Designing a minibinder for a cyanobacterial M22 peptidase

This site on peptidase M22, a glycoprotease from Cyanophyceae, poses a problem of mixed chemistry: its helices expose nonpolar side chains right beside charged and polar ones, and a binder has to accommodate both.

Target sequence: MTTSFALALHTTTTKLELAIAEINQNSDRNSQIYNIHKQQSWELGRELSVQLHGCLNMFVGDIPWSDFAFLAIATGIGSFTGTRIGIVVARTLGEQLNIPVYGINCEEIIARSQQFQPNLLLGESLLAIAYDQWQDGIYPSWQNALPLYEA

Starting binder, 64 residues: MSSEEKLFEFVFELMSEHKGDYEDYEEMEEEPILILRTVATALGLPFDAEKFKKMFVEKIKSEQ

Predicted structure:
Amino acid sequence: MTTSFALALHTTTTKLELAIAEINQNSDRNSQIYNIHKQQSWELGRELSVQLHGCLNMFVGDIPWSDFAFLAIATGIGSFTGTRIGIVVARTLGEQLNIPVYGINCEEIIARSQQFQPNLLLGESLLAIAYDQWQDGIYPSWQNALPLYEA
Amino acid sequence: MSSEEKLFEFVFELMSEHKGDYEDYEEMEEEPILILRTVATALGLPFDAEKFKKMFVEKIKSEQ
Repeated sequence: MTTSFALALHTTTTKLELAIAEINQNSDRNSQIYNIHKQQSWELGRELSVQLHGCLNMFVGDIPWSDFAFLAIATGIGSFTGTRIGIVVARTLGEQLNIPVYGINCEEIIARSQQFQPNLLLGESLLAIAYDQWQDGIYPSWQNALPLYEA
Repeated sequence: MSSEEKLFEFVFELMSEHKGDYEDYEEMEEEPILILRTVATALGLPFDAEKFKKMFVEKIKSEQ
């Protein structure tokens, strides 16, 4: 049994939304078990950028960052400052950890959330979209996780 | 270069890619520090806010 983790960061609104999935590879090697390990939403308003480091640290807790297999980040369109800070954090972590970074636009994330009743939280939705691509063998580098700003 | 200096250079380079998104230099200065705090704290790397602020100011002046 090999356990790895994935992190989604959604920072484009007044809420900070984080999700961690646990990915377990069974002994038969033909199956993986994906489940949401934890997820949380904070209503931070203008405090999002200042509070991000503390919230992220507490949220990740004792999970070693080296156990993360990929990151997912919401690329916008949304809050200019929140989107920029989240994108740069995710790209920097991806580079430092040498793992894929999935940039997913907010329209896709909302659409995924709305496929469920009740709607999934945005962090979980973002993570699920990234996991689908990861399972398909698509591994974008941090360089490809680019923001979508207002035109 | 030390590990913290390499992290600074990387973050500065990324912020430079987004500089057309900024309205003034104070906004640019504050955001890199927040980013560096988040990443350095997460990865257990050194974080010295005053050192990073000095490096940022010096870097901006050298690129004008």

The binder's first helix lies against target V88, R91 and T92, while its second runs from target R84 to W65. All structures and outcomes here come from comparing computed models, and none is measured. Each variant is built on the working design, the best so far, and judged against it; mutations are carried forward only where stated.

What follows from E27->Q and E31->F in the second helix?

Prediction: The pair is computed to be unfavorable. Both glutamates originally form salt bridges with target R84. Q27 only grazes target T81, while F31 rests against target S49, T81 and I85. The new packing apparently cannot replace the charge pairing.

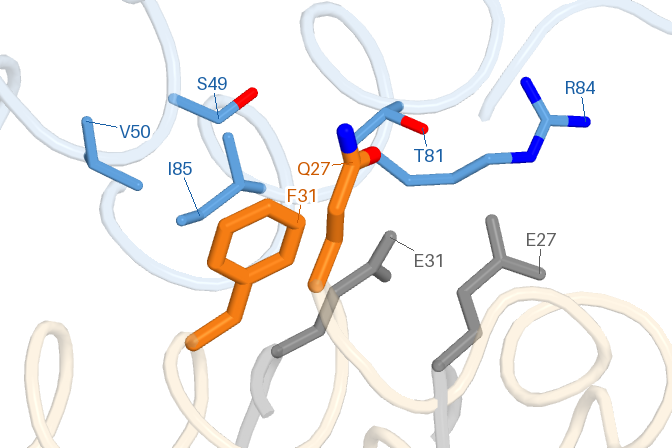
E31->F and E27->Q near target T81, R84 and I85, with old side chains gray, new ones orange and target residues blue. Throughout, dashed lines are the polar contacts of just the one model drawn; the description keeps to bonds found in a majority of the models.

How does the binder fare with F10->R and T38->M?

Prediction: These mutations are expected to hurt. R10 forms a salt bridge with target E95 but gives up the phenyl ring's contacts with target T92 and W142. M38 adds target L52 and L56, so the lost packing at position 10 is the likelier cost.

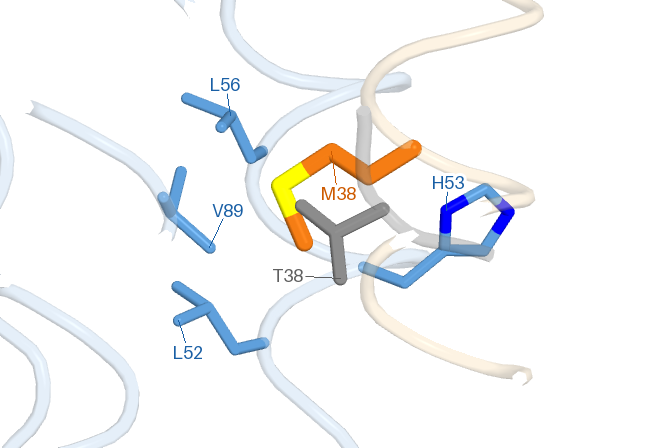
T38->M among target L52, H53, L56 and V89.

What about F10->L, E27->D and L43->E together?

Prediction: They are predicted to be strongly deleterious, and the binder cannot be placed reliably. Binder L43 normally sits among target W65, L93, Q96 and L97, where a carboxylate would probably be costly to bury, though its effect is not isolated.

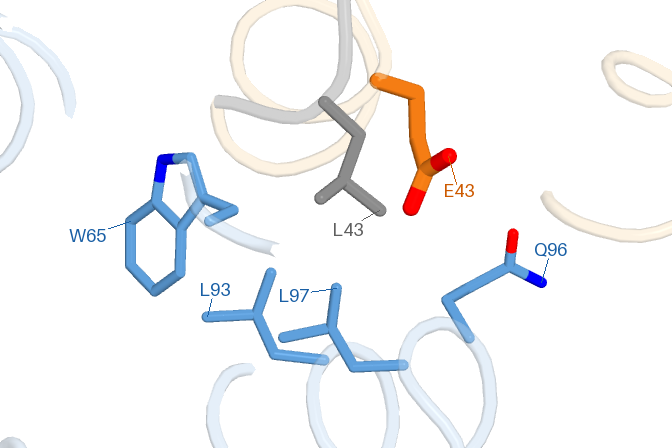
L43->E, overlaid on the earlier pose, near target W65, L93 and L97.

Do L7->V, E31->L and A42->I help or hurt?

Prediction: They are expected to hurt considerably. V7 stays peripheral and I42 adds contacts with target L56 and L93, but L31 cannot pair with target R84. Binder M15, I35 and V39 also lose nonpolar contacts, suggesting a poorer fit overall.

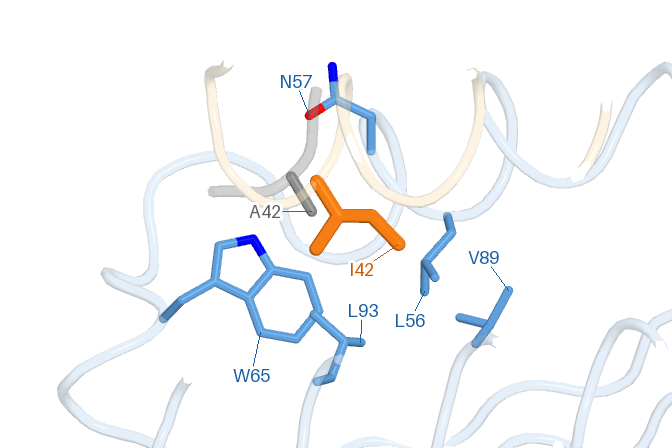
A42->I beside target L56, W65 and L93.

What is the effect of E31->R with R37->I?

Prediction: This variant is computed to be highly unfavorable. R31 hydrogen bonds to target T81 but puts a positive charge beside target R84, plausibly turning attraction into repulsion. I37 keeps the contact with target H53, while binder A42 loses its backbone hydrogen bond to target W65.

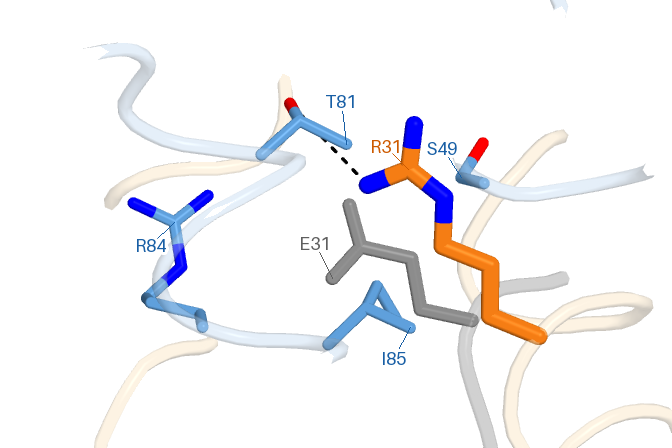
E31->R near target T81, R84 and I85.

How do L7->Y, F10->Y and R37->L compare with the working design?

Prediction: A strongly deleterious effect is predicted, with no dependable pose. Two tyrosines on neighboring helical turns might crowd the surface around target T92 and Q96, but no contacts confirm this.

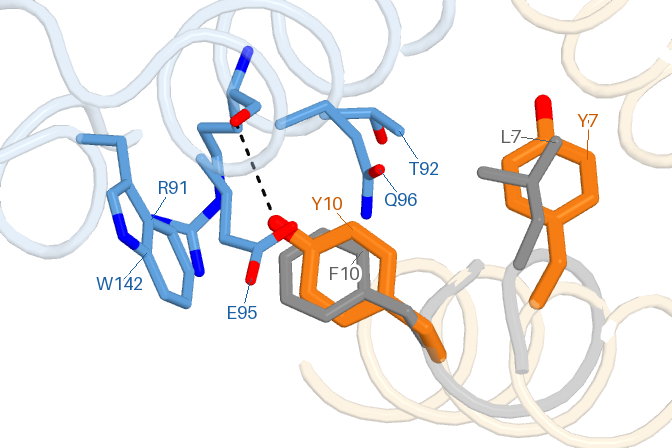
F10->Y and L7->Y near target T92, E95 and Q96.

What happens when F10->Y is paired with D21->F?

Prediction: The combination is computed to be unfavorable. Y10 hydrogen bonds to target E95 but leaves target T92 and W142, much as arginine does, so a polar tip may draw this side chain away from useful packing. F21 loses the aspartate's light contact with target R84 and Y149.

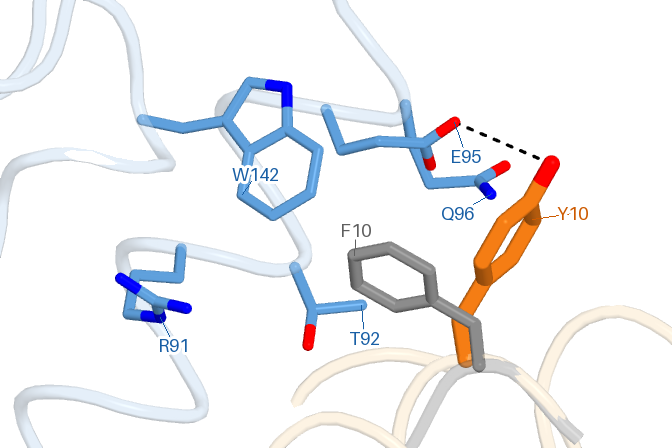
F10->Y beside target T92, E95 and W142.

What comes of D21->E, T41->I and I60->V?

Prediction: The set is predicted to be neutral. The longer E21 hydrogen bonds to target Y149 and has a backbone hydrogen bond with target R84. Position 41 trades target N57 for H53, and V60, in the third helix, stays off the interface. Gains and losses may cancel.

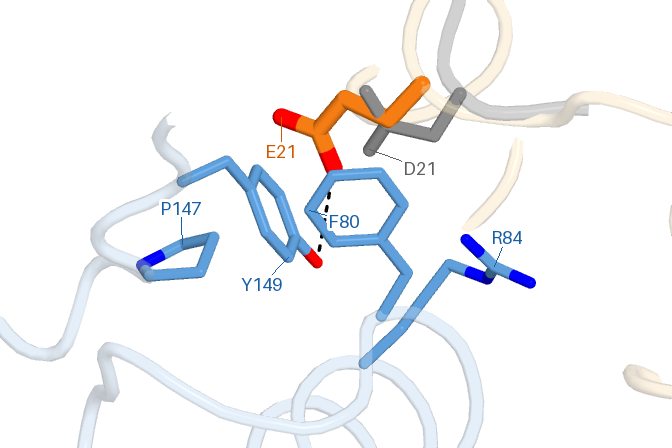
D21->E near target R84 and Y149.

And if D21->E comes with A42->P?

Prediction: This pair is predicted to be beneficial, and both mutations enter the working design. E21 now forms a salt bridge with target R84 and leans on target Y149. P42 loses the backbone hydrogen bond to target W65 but still touches that residue and adds target L93. Either the acid's longer reach or the proline's nonpolar ring could account for the gain.

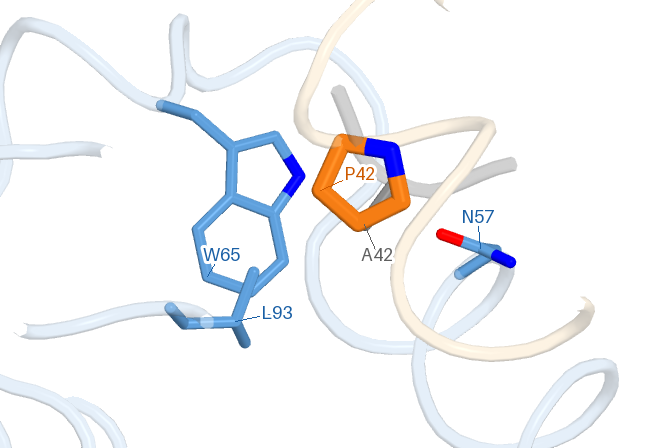
A42->P beside target W65 and L93.

How does this working design respond to L14->I and L43->R?

Prediction: The mutations are expected to hurt badly. I14 keeps target V88 and W142 but loses R91. R43 hydrogen bonds to target Q96 and abandons target L93 and L97, which suggests that a charge suits this leucine patch poorly.

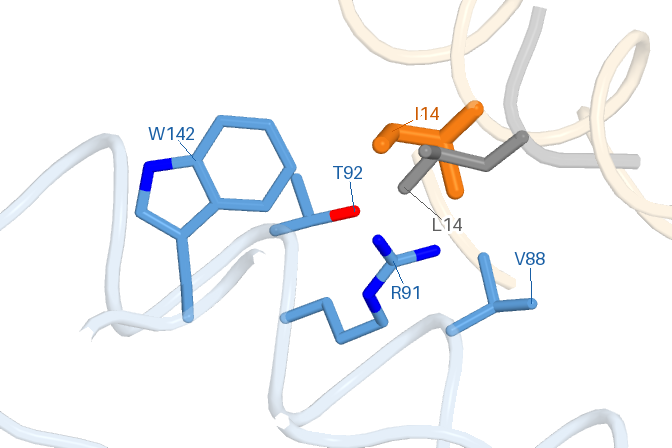
L14->I among target V88, R91 and W142.

What do L14->R, V39->R and L43->Q do?

Prediction: They are computed to be very unfavorable, leaving the binder's placement uncertain. The original side chains cover target V88, V89, L93 and L97, and their polar replacements probably resist shedding water against that surface.

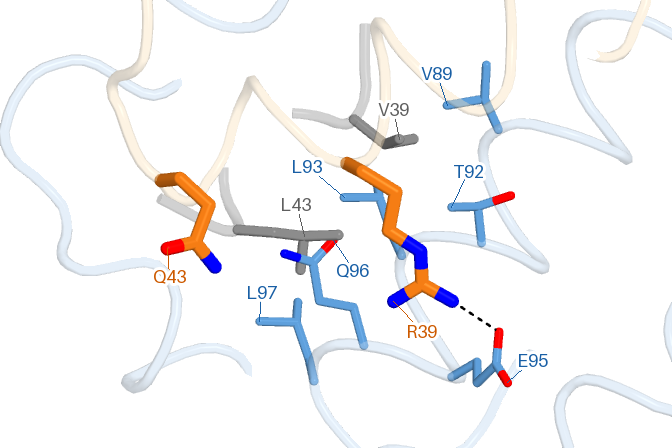
V39->R and L43->Q near target V89, L93 and L97.

Where do E21->F, L34->H and R37->T lead?

Prediction: The variant is predicted to be severely deleterious. No trustworthy pose emerges to explain why. Phenylalanine cannot keep the salt bridge to target R84, and the other mutations alter side chains facing target S49, V50 and H53.

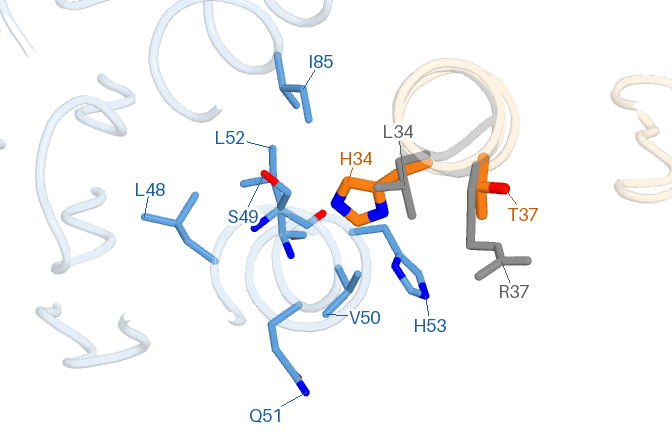
L34->H and R37->T, overlaid on the earlier pose, near target S49, V50 and H53.

What results from F10->L, M15->S and I60->V?

Prediction: Together they are expected to help, and all three are carried forward. L10 keeps target T92 and E95 and exchanges W142 for Q96. S15 only brushes target V88, which methionine covers, and V60 makes no lasting contact. Leucine may fit well as a compact nonpolar group, but no single mutation can be credited.

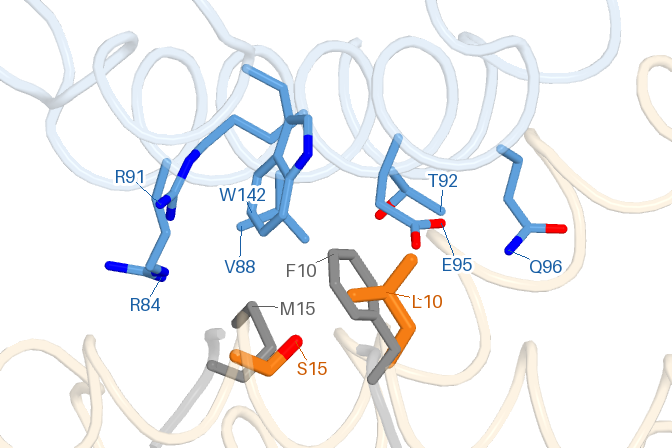
F10->L and M15->S near target V88, T92, E95 and Q96.

What is the outcome of H18->F, I33->V and L34->D?

Prediction: This trio is expected to hurt greatly, and the modelled binder finds no reliable position. In the working design, H18 lies against target R84 and P147, L34 meets target S49 and V50, and I33 is off the interface. Without new contacts to compare, the cause stays open.

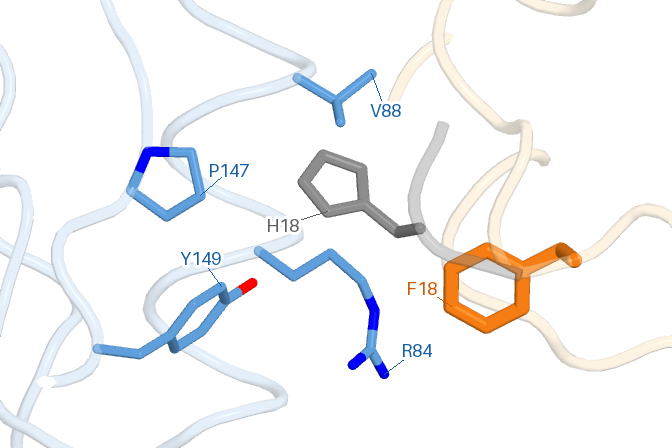
H18->F, overlaid on the earlier pose, near target R84, V88 and P147.

How do L10->D, V11->R and E27->Q fare?

Prediction: The computed effect is highly unfavorable, and no reliable complex is modelled. Two charges replace nonpolar groups facing target T92, and Q27 lacks the charge that pairs with target R84. Any of these could contribute.

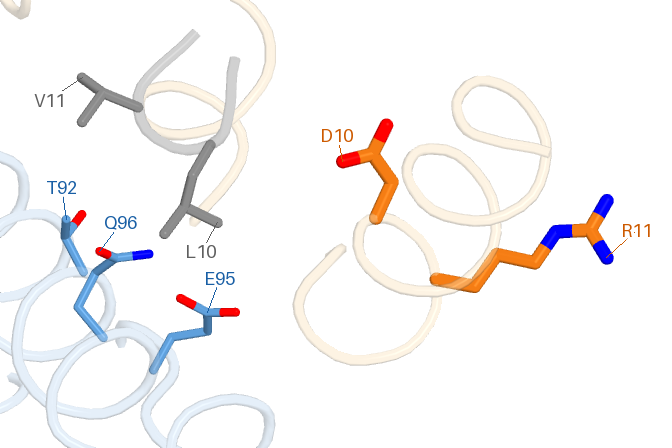
L10->D and V11->R, overlaid on the earlier pose, near target T92, E95 and Q96.

What about S15->Y, R37->H and P42->M?

Prediction: They are predicted to be markedly deleterious, with the pose left in doubt. Larger side chains replace S15 near target V88 and P42 against target W65 and L93, so crowding is possible. Histidine may also be too short to keep the arginine's hydrogen bond to target H53.

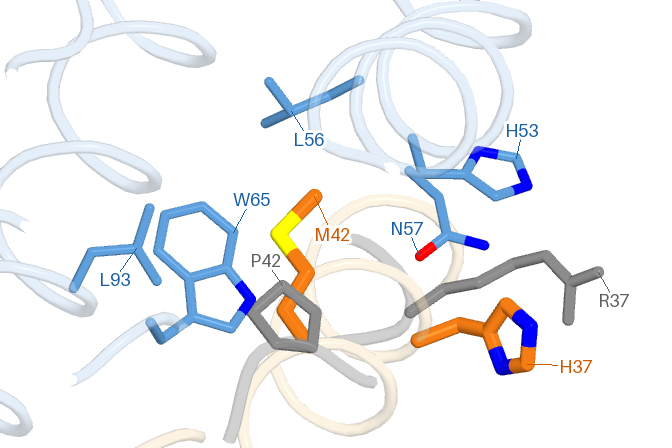
P42->M and R37->H near target H53, W65 and L93.

What happens with just H18->F and L34->D?

Prediction: The pair is computed to be strongly unfavorable. F18 keeps target R84 and P147 and adds V88, while D34 keeps target S49 and V50 and gains a hydrogen bond to the serine. Binder E27 loses its hydrogen bond to target T81, but these contacts do not explain so large a drop.

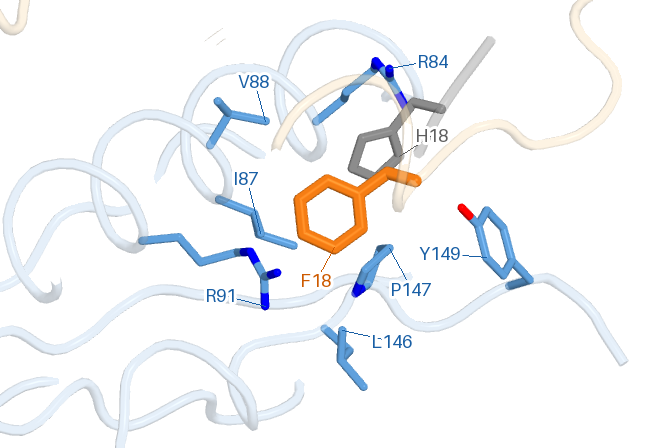
H18->F among target R84, V88 and P147.

How does the binder respond to P32->V, I33->V and L34->D?

Prediction: A beneficial effect is predicted, and all three mutations join the working design. D34 again hydrogen bonds to target S49, and neither valine makes a lasting target contact. Binder E21 and Y22 gain contacts with target R84 and binder V11 settles on target T92, while binder E27 lets go of target T81 and R84. Removing the proline may let the second helix adjust, though its effect is not isolated.

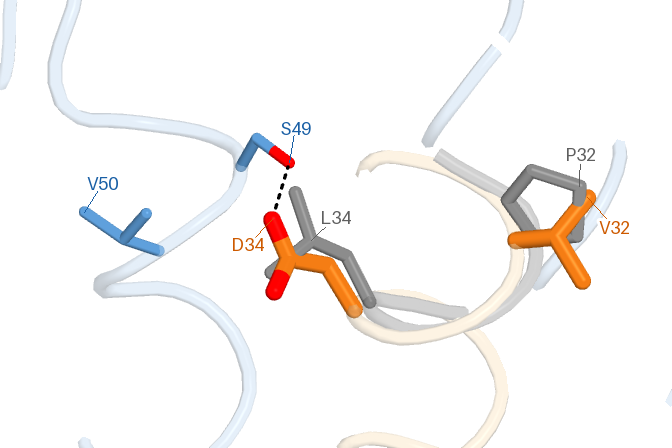
L34->D and P32->V, shown with target S49 and V50.

What follows from H18->F with K54->R?

Prediction: This variant is predicted to be neutral, so the working design stands. F18 gains target V88 but loses the histidine's hydrogen bond to target Y149, perhaps an even trade. R54, in the third helix, stays off the interface.

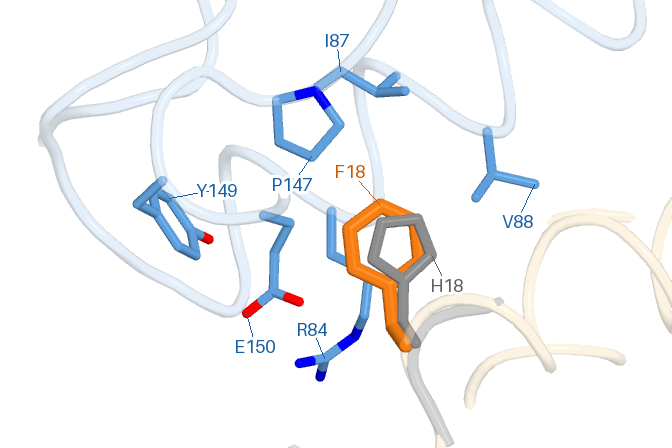
H18->F near target R84, V88, P147 and Y149.

The best design overall carries F10->L, M15->S, D21->E, P32->V, I33->V, L34->D, A42->P and I60->V. It is computed to be far more favorable than the starting binder, and its interface is modelled with confidence.

Final binder: MSSEEKLFELVFELSSEHKGEYEDYEEMEEEVVDILRTVATPLGLPFDAEKFKKMFVEKVKSEQ

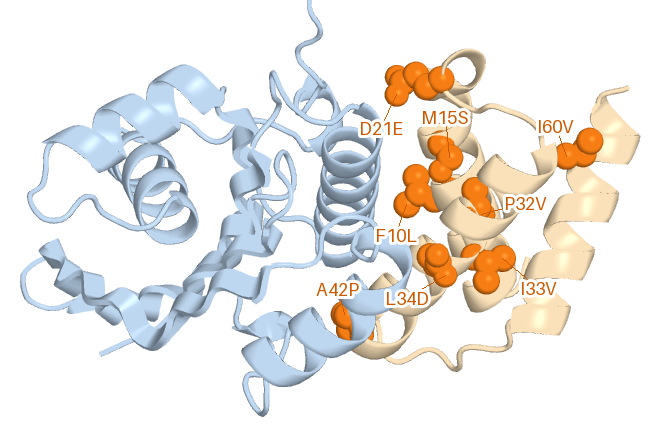
The final complex, with the target pale blue, the binder pale orange and side chains that differ from the start as orange spheres.

Against this target, the predictions favor a nonpolar center: binder L10, V11, L14, I35, V39, P42 and L43, covering target W65, V88, V89, T92, L93 and L97. Around it they favor acids facing the target's arginines, with binder E21 and E31 at R84 and binder E17 at R91, and hydrogen-bonding side chains such as binder H18 and Y22. Aspartate at binder position 34 depends on context, appearing in an improved variant only alongside V32 and V33.

Because mutations always come in groups, the cautions are inferences. The predictions favor keeping the acid at binder position 31, avoiding charged or polar-tipped groups at positions 10, 14, 39 and 43, and keeping position 42 small. A new polar contact is not expected to repay the loss of packing in the nonpolar center.